The target was a phasin domain-containing protein from Photobacterium.

Target sequence: MKDKLVGIYTTYQLRGTLIQGCNRLENSISTDVRTAFDDYAIVAKDYILEGKRLLNEELSAVDVVEWETLLAKAGNHYKQKFNQLTLTELKQECQQLAREMTTINKQVIALKSQ

The site was a largely helical surface, with hydrophobic residues such as target L59, W67, L70 and I104 set among polar and charged ones. The binder was a 63-residue minibinder that met it mainly through its second and third helices.

Starting binder: DEEEIEEFFEKLIEEFKFNGNFTFFFIFVLLELFKNAKGPLRAKIIKWLEKMLEAIEEEKKKQ

All structures and binding effects here came from computation, not from experiment. Each design was compared with the baseline, meaning the best design up to that point. Substitutions always refer to the binder.

## Design 1: F26W+K38I

Binder F26, in helix 2, lay against target V6 and G7, while loop residue K38 hydrogen-bonded through its backbone to target E66. The modelled interaction got weaker, and no reliable binding pose emerged. Tryptophan may have been too bulky, or branched isoleucine may have strained the loop, but the two effects could not be separated.

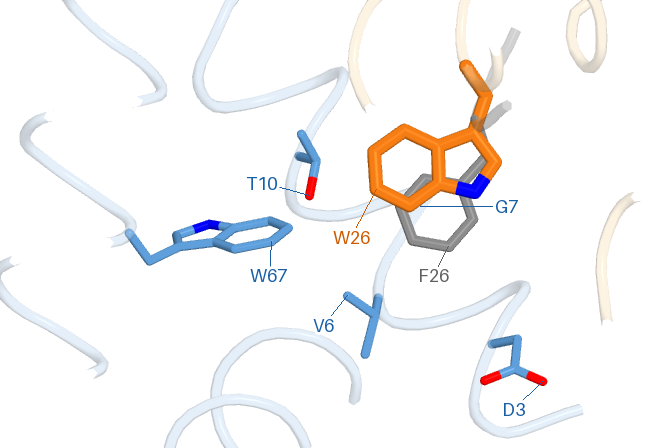
F26W near target V6, G7 and W67, with the old side chain gray, the new one orange and target residues blue. Throughout, dashed lines are the polar contacts of just the one model drawn; the discussion ignores those that don't recur across predictions.

## Design 2: L41H

Binder L41, in helix 3, sat among target L59, D63, E66 and W67. Histidine made the modelled interaction much weaker and left the binder's placement uncertain. A flat, polar ring was probably a poor replacement for leucine against the hydrophobic side chains of L59 and W67.

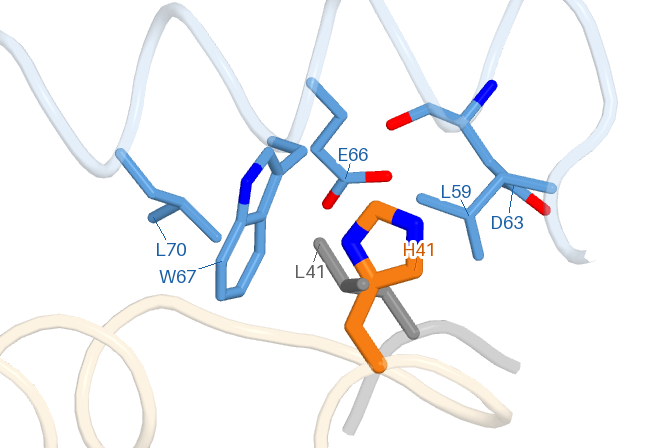
L41H with target L59, D63, E66 and W67.

## Design 3: K38N

This substitution changed only the loop lysine whose backbone bonded to target E66. The result was a weaker modelled interaction, without a dependable pose. Asparagine can make the same backbone bond, so that contact did not explain the loss. Lysine's positive charge may have helped near the acidic target residues D63 and E66.

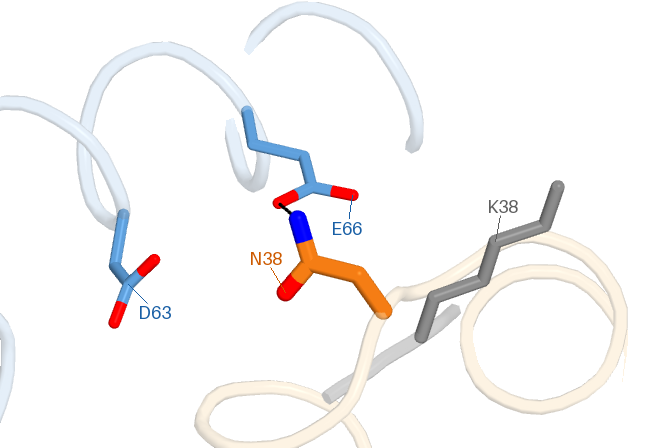
K38N beside target D63 and E66.

## Design 4: L30E

Binder L30, in helix 2, rested against target W67. With glutamate there, the modelled interaction weakened and the complex could not be placed with confidence. A carboxylate is costly to strip of water, and the tryptophan offered no opposite charge to repay that cost.

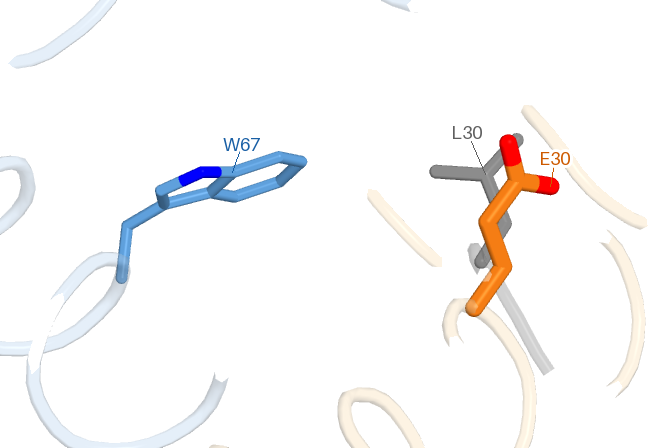
L30E next to target W67.

## Design 5: L41D+M52A

Both positions were in helix 3, where L41 touched target L59, D63, E66 and W67, and M52 touched target D3. The modelled interaction became far weaker, and no trustworthy pose remained. Aspartate plausibly lost hydrophobic contact while bringing negative charge toward D63 and E66, though shortening M52 could also have contributed.

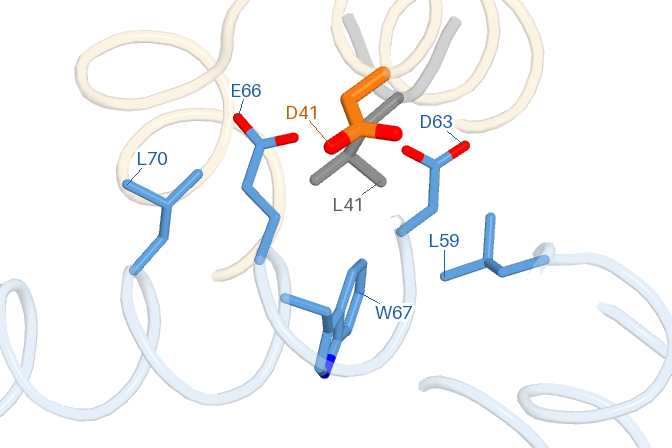
L41D overlaid on the baseline pose, with target L59, D63, E66 and W67.

## Design 6: F22A

Binder F22, early in helix 2, contacted target I8 and I104. Trimming it to alanine weakened the modelled interaction and left the docking unresolved. A methyl group probably could not cover the hydrophobic surface that the ring had spanned between those isoleucines.

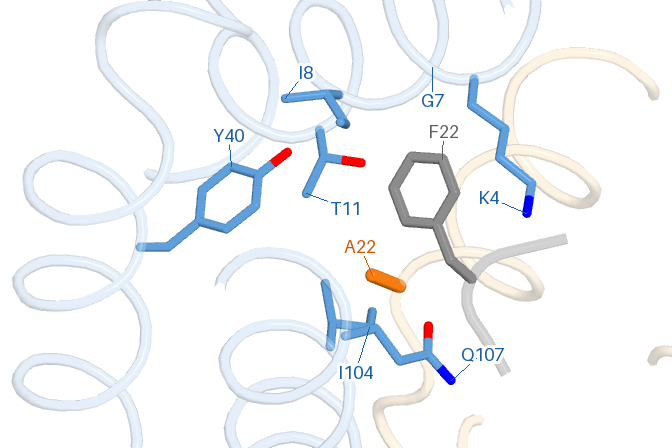
F22A overlaid on the baseline pose, with target I8, I104 and Q107.

## Design 7: G20N+F25R

Loop residue G20 made a backbone hydrogen bond to target Q107, and F25 in helix 2 leaned on target T11. The modelled interaction was essentially unchanged, so the starting design stayed as the baseline. R25 formed a salt bridge with target E100, but N20 only grazed Q107, and binder F18 lost its contact with E100. The gain and the losses may have cancelled.

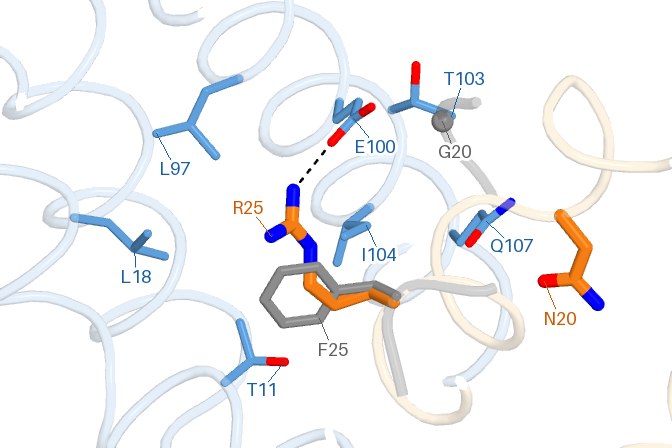
G20N+F25R with target T11, E100 and Q107.

## Design 8: F18R+K51Y

Loop residue F18 lay against target E100, and K51 in helix 3 against target D3. Together these substitutions gave a weaker modelled interaction and no clear binding mode. Arginine might have paired with E100, but it replaced an aromatic surface, while tyrosine removed a positive charge beside D3. Either change could have been responsible.

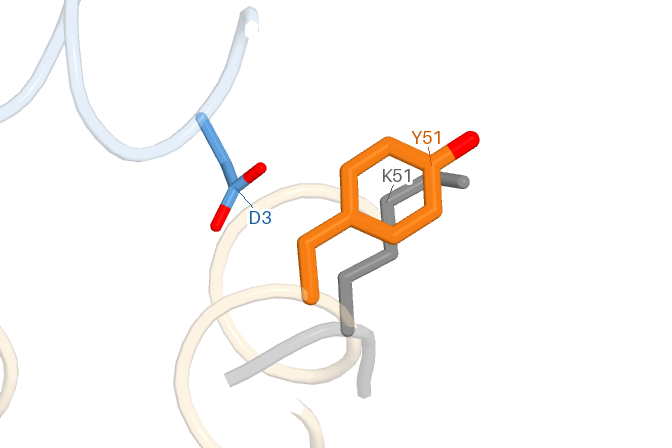
K51Y beside target D3.

## Design 9: F26Y+L41F

Binder F26 touched target V6 and G7, and L41 was nestled among target L59, D63, E66 and W67. The modelled interaction weakened, with no convincing pose to inspect. Both replacements were larger than the originals, so crowding was a reasonable guess, though it could not be pinned on either one.

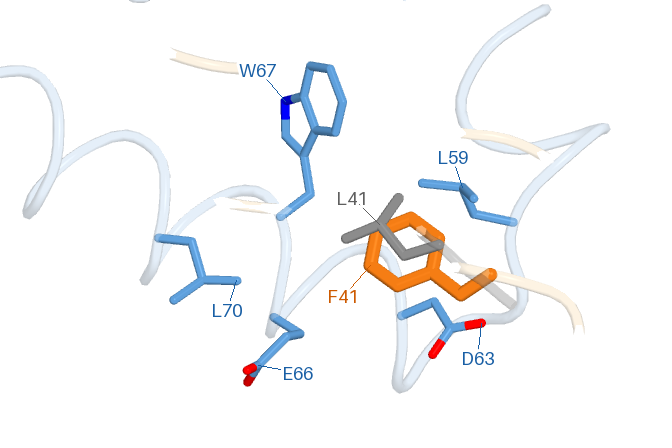
L41F with target L59, D63, E66 and W67.

## Design 10: K44H+W48L

In helix 3, K44 formed a salt bridge with target E58 and touched L59. W48 hydrogen-bonded to target D3 and lay against E58, L59 and W67. A much weaker modelled interaction followed, and the pose was unreliable. Histidine is shorter than lysine and mostly neutral, while leucine lacks the broad ring and NH donor of tryptophan, so both changes may have hurt.

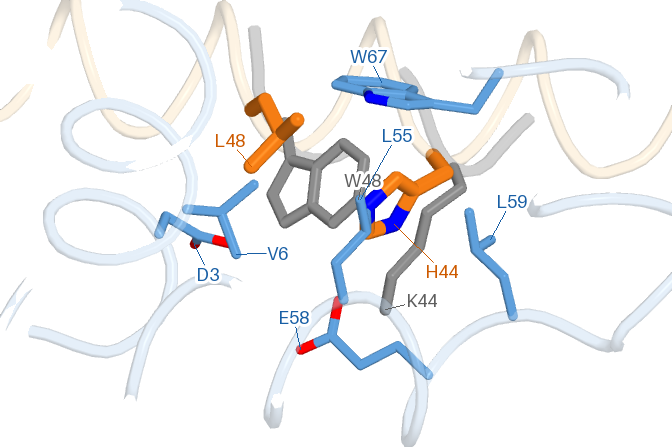
K44H+W48L with target D3, E58, L59 and W67.

## Design 11: V29H+E32Q

In helix 2, V29 touched target T10 and L14, while E32 had only glancing contact with target A74 and H77. The modelled interaction got stronger, and this design became the baseline.

H29 lay against target T11, L14 and Y78 and hydrogen-bonded to Y78. Q32 hydrogen-bonded to target H77 and rested against it and Y78. Elsewhere, binder F18 reached target Q96 and F25 reached L97 and M101, while the L30 contact with target W67 and the W48 contact with target L59 disappeared. Hydrogen-bonding side chains with little or no charge seemed to suit this partly polar patch, although the credit belonged to the pair.

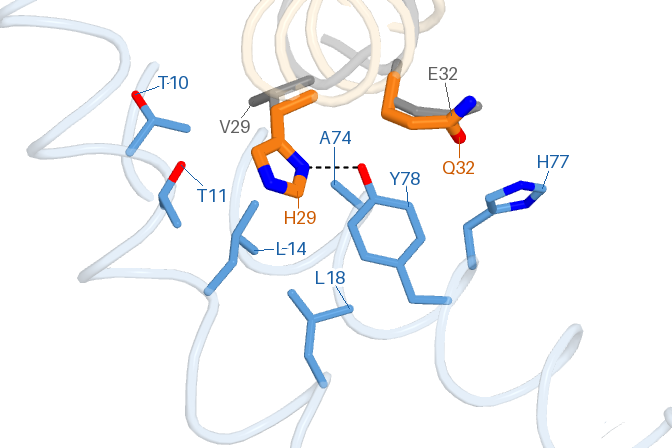
V29H+E32Q with target T11, L14, H77 and Y78.

## Design 12: F25I

In the new baseline, binder F25 contacted target T11, L97, M101 and I104. Isoleucine strengthened the modelled interaction and was carried forward.

I25 sat against target E100 and I104. Binder T23 now touched and hydrogen-bonded to target K4, and F26 reached target I104, though Q32 lost its hydrogen bond to H77. The smaller side chain may have let helix 2 settle in a way that benefited its neighbours.

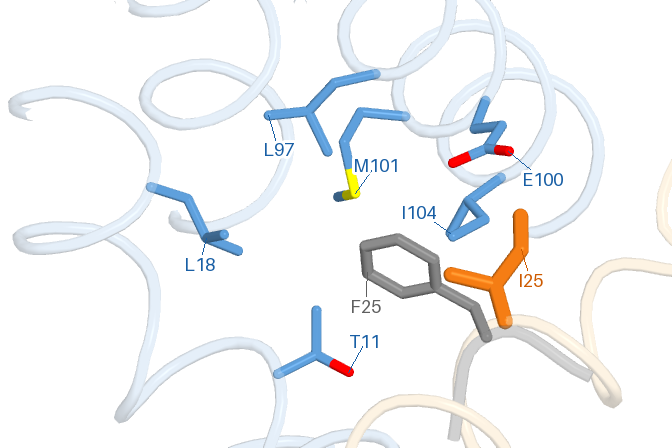
F25I with target T11, L97, E100 and I104.

## Design 13: H29Y+L33K

Binder H29 touched target T11, L14 and Y78, with a hydrogen bond to Y78. One helical turn along, L33 contacted target T10, W67, L70 and L71. The modelled interaction weakened sharply, and no credible pose was found. Burying a lysine in that hydrophobic cluster was a likely cause, but the larger tyrosine could also have fitted badly.

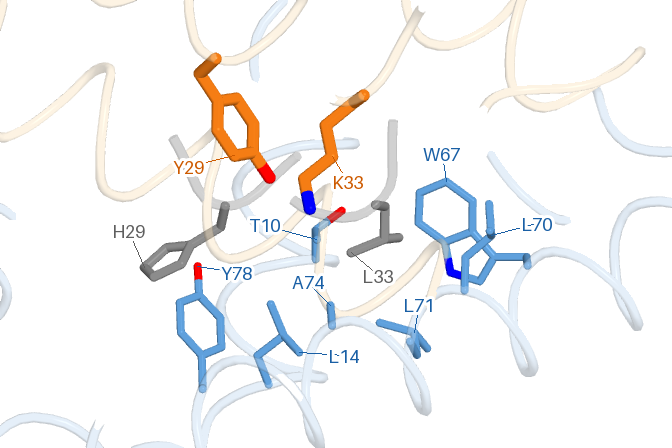
H29Y+L33K overlaid on the baseline pose, with target L14, W67, L70, L71 and Y78.

## Design 14: W48R

At this stage binder W48 lay against target V6, L59 and W67. Arginine left the modelled interaction far weaker and the binder's position in doubt. Although long and flat-tipped, arginine is charged and flexible, and it probably could not stand in for an indole ring among these nonpolar neighbours.

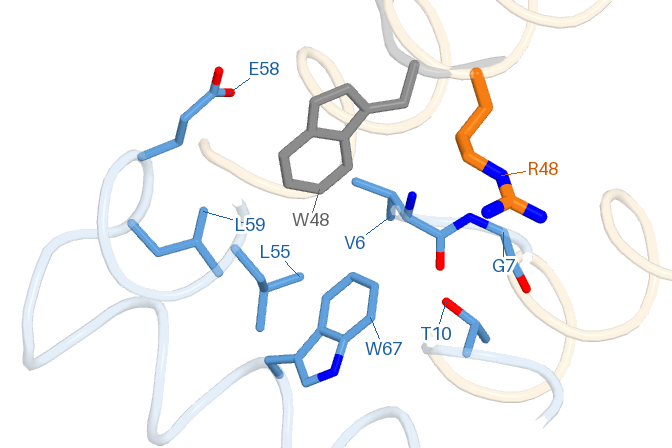
W48R overlaid on the baseline pose, with target V6, L59 and W67.

## Design 15: F28D

Binder F28, in helix 2, rested against target Y78. The modelled interaction grew stronger with aspartate, making this the new baseline.

D28 itself hardly reached Y78. Binder H29 switched its hydrogen bond from target Y78 to T11, F26 gained contact with target Y40, and Q32 with target A74. The aspartate's own contacts did not explain the gain, so removing the bulky ring may simply have let the helix seat better.

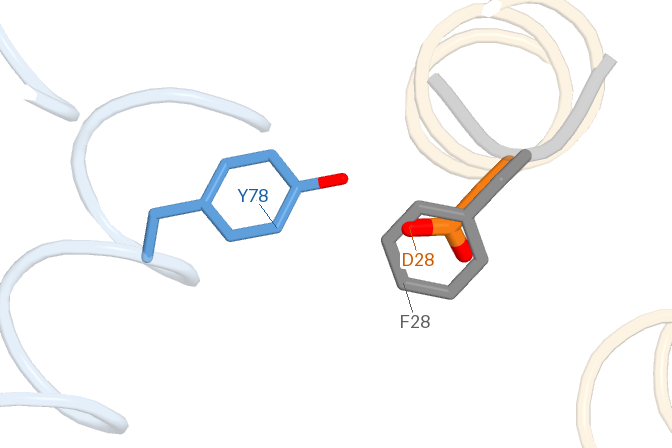
F28D beside target Y78.

## Design 16: L41F

Binder L41, now surrounded by target L59, E66, W67 and L70, was replaced with phenylalanine on its own. This made the modelled interaction much weaker, with no well-defined pose. Phenylalanine kept the position hydrophobic, so together with the histidine and aspartate designs it suggested that leucine's size and shape mattered as well as its nonpolar character.

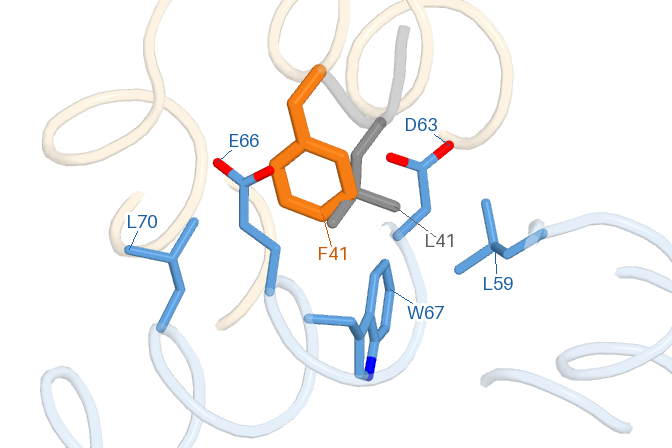
L41F with target L59, E66, W67 and L70.

## Design 17: W48R

The same substitution as in design 14 was made on the current baseline, where W48 contacted target V6, L55, E58, L59 and W67. Once again the modelled interaction was far weaker and the pose uncertain. Any attraction to E58 apparently could not make up for losing the ring from a mostly hydrophobic patch.

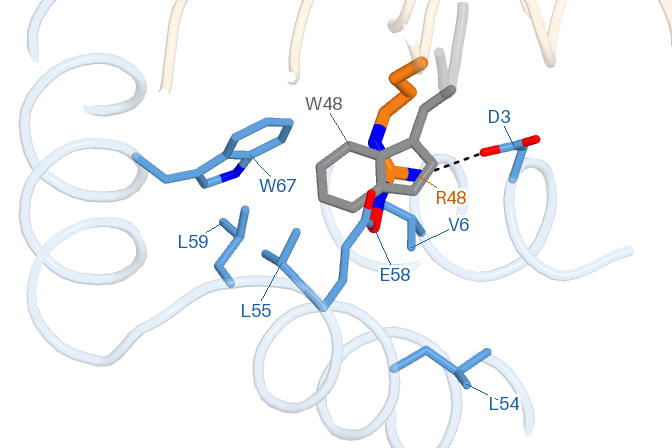
W48R with target V6, L55, E58, L59 and W67.

## Design 18: F26N

Binder F26 had come to touch target G7, I8, T11, Y40 and I104. With asparagine, the modelled interaction became much weaker.

N26 stayed against G7 and hydrogen-bonded to T11, and binder D28 and H29 both gained hydrogen bonds to target Y78. However, the ring's contacts with I8, Y40 and I104 were gone, binder T23 let go of target K4, and I25 lost target E100. The new polar bonds apparently did not repay the lost hydrophobic burial.

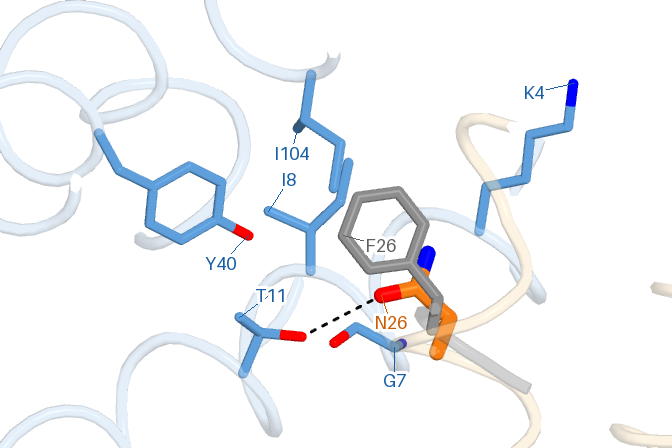
F26N with target G7, I8, T11, Y40 and I104.

## Design 19: K51G

Binder K51, in helix 3, lay against target D3. Glycine gave a weaker modelled interaction. G51 scarcely reached D3, and although binder W48 and M52 picked up contact with that residue, L30 lost target V6. Removing a positive charge near an aspartate may have mattered, as may glycine's tendency to destabilize helices.

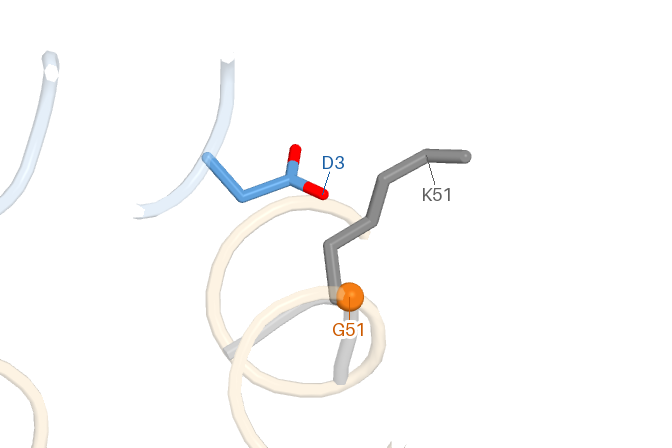
K51G beside target D3.

## The best design and what the target favored

The best was design 15, which carried F25I+F28D+V29H+E32Q. Its modelled interaction was much stronger than that of the starting binder, and its interface was predicted with confidence.

Final binder: DEEEIEEFFEKLIEEFKFNGNFTFIFIDHLLQLFKNAKGPLRAKIIKWLEKMLEAIEEEKKKQ

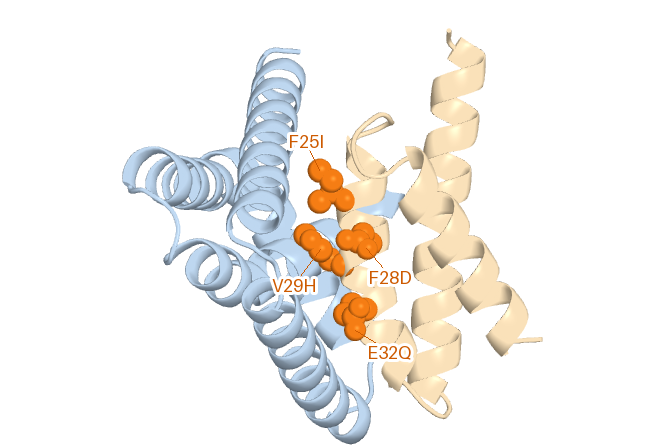
The whole final complex, with the target pale blue, the binder pale orange and the side chains that differ from the start shown as orange spheres.

The predictions favored two hydrophobic anchoring regions. In one, binder L30, L33, L41 and W48 gathered around target W67 and its neighbours V6, L59, L70 and L71. Leucine at 41 and tryptophan at 48 beat every replacement tried, while the evidence for L33 came only from a paired substitution. In the other, binder F22 and F26 laid aromatic rings near target I104, with F26 also covering G7, I8 and Y40.

Beside these anchors, the predictions favored less bulk at binder positions 25 and 28, where isoleucine and aspartate replaced phenylalanines. Histidine at 29 and glutamine at 32, tested together, suited the partly polar stretch around target T11, H77 and Y78. Lysine was preferred at 38 and 51, near target E66 and D3, and binder K44 made a salt bridge with target E58, though it was never changed alone.

The predictions argued against putting charged or polar residues into the anchors, enlarging L41, shrinking F22 or F26, and placing glycine at 51 in helix 3. Added hydrogen bonds looked worthwhile only when the hydrophobic anchors stayed in place.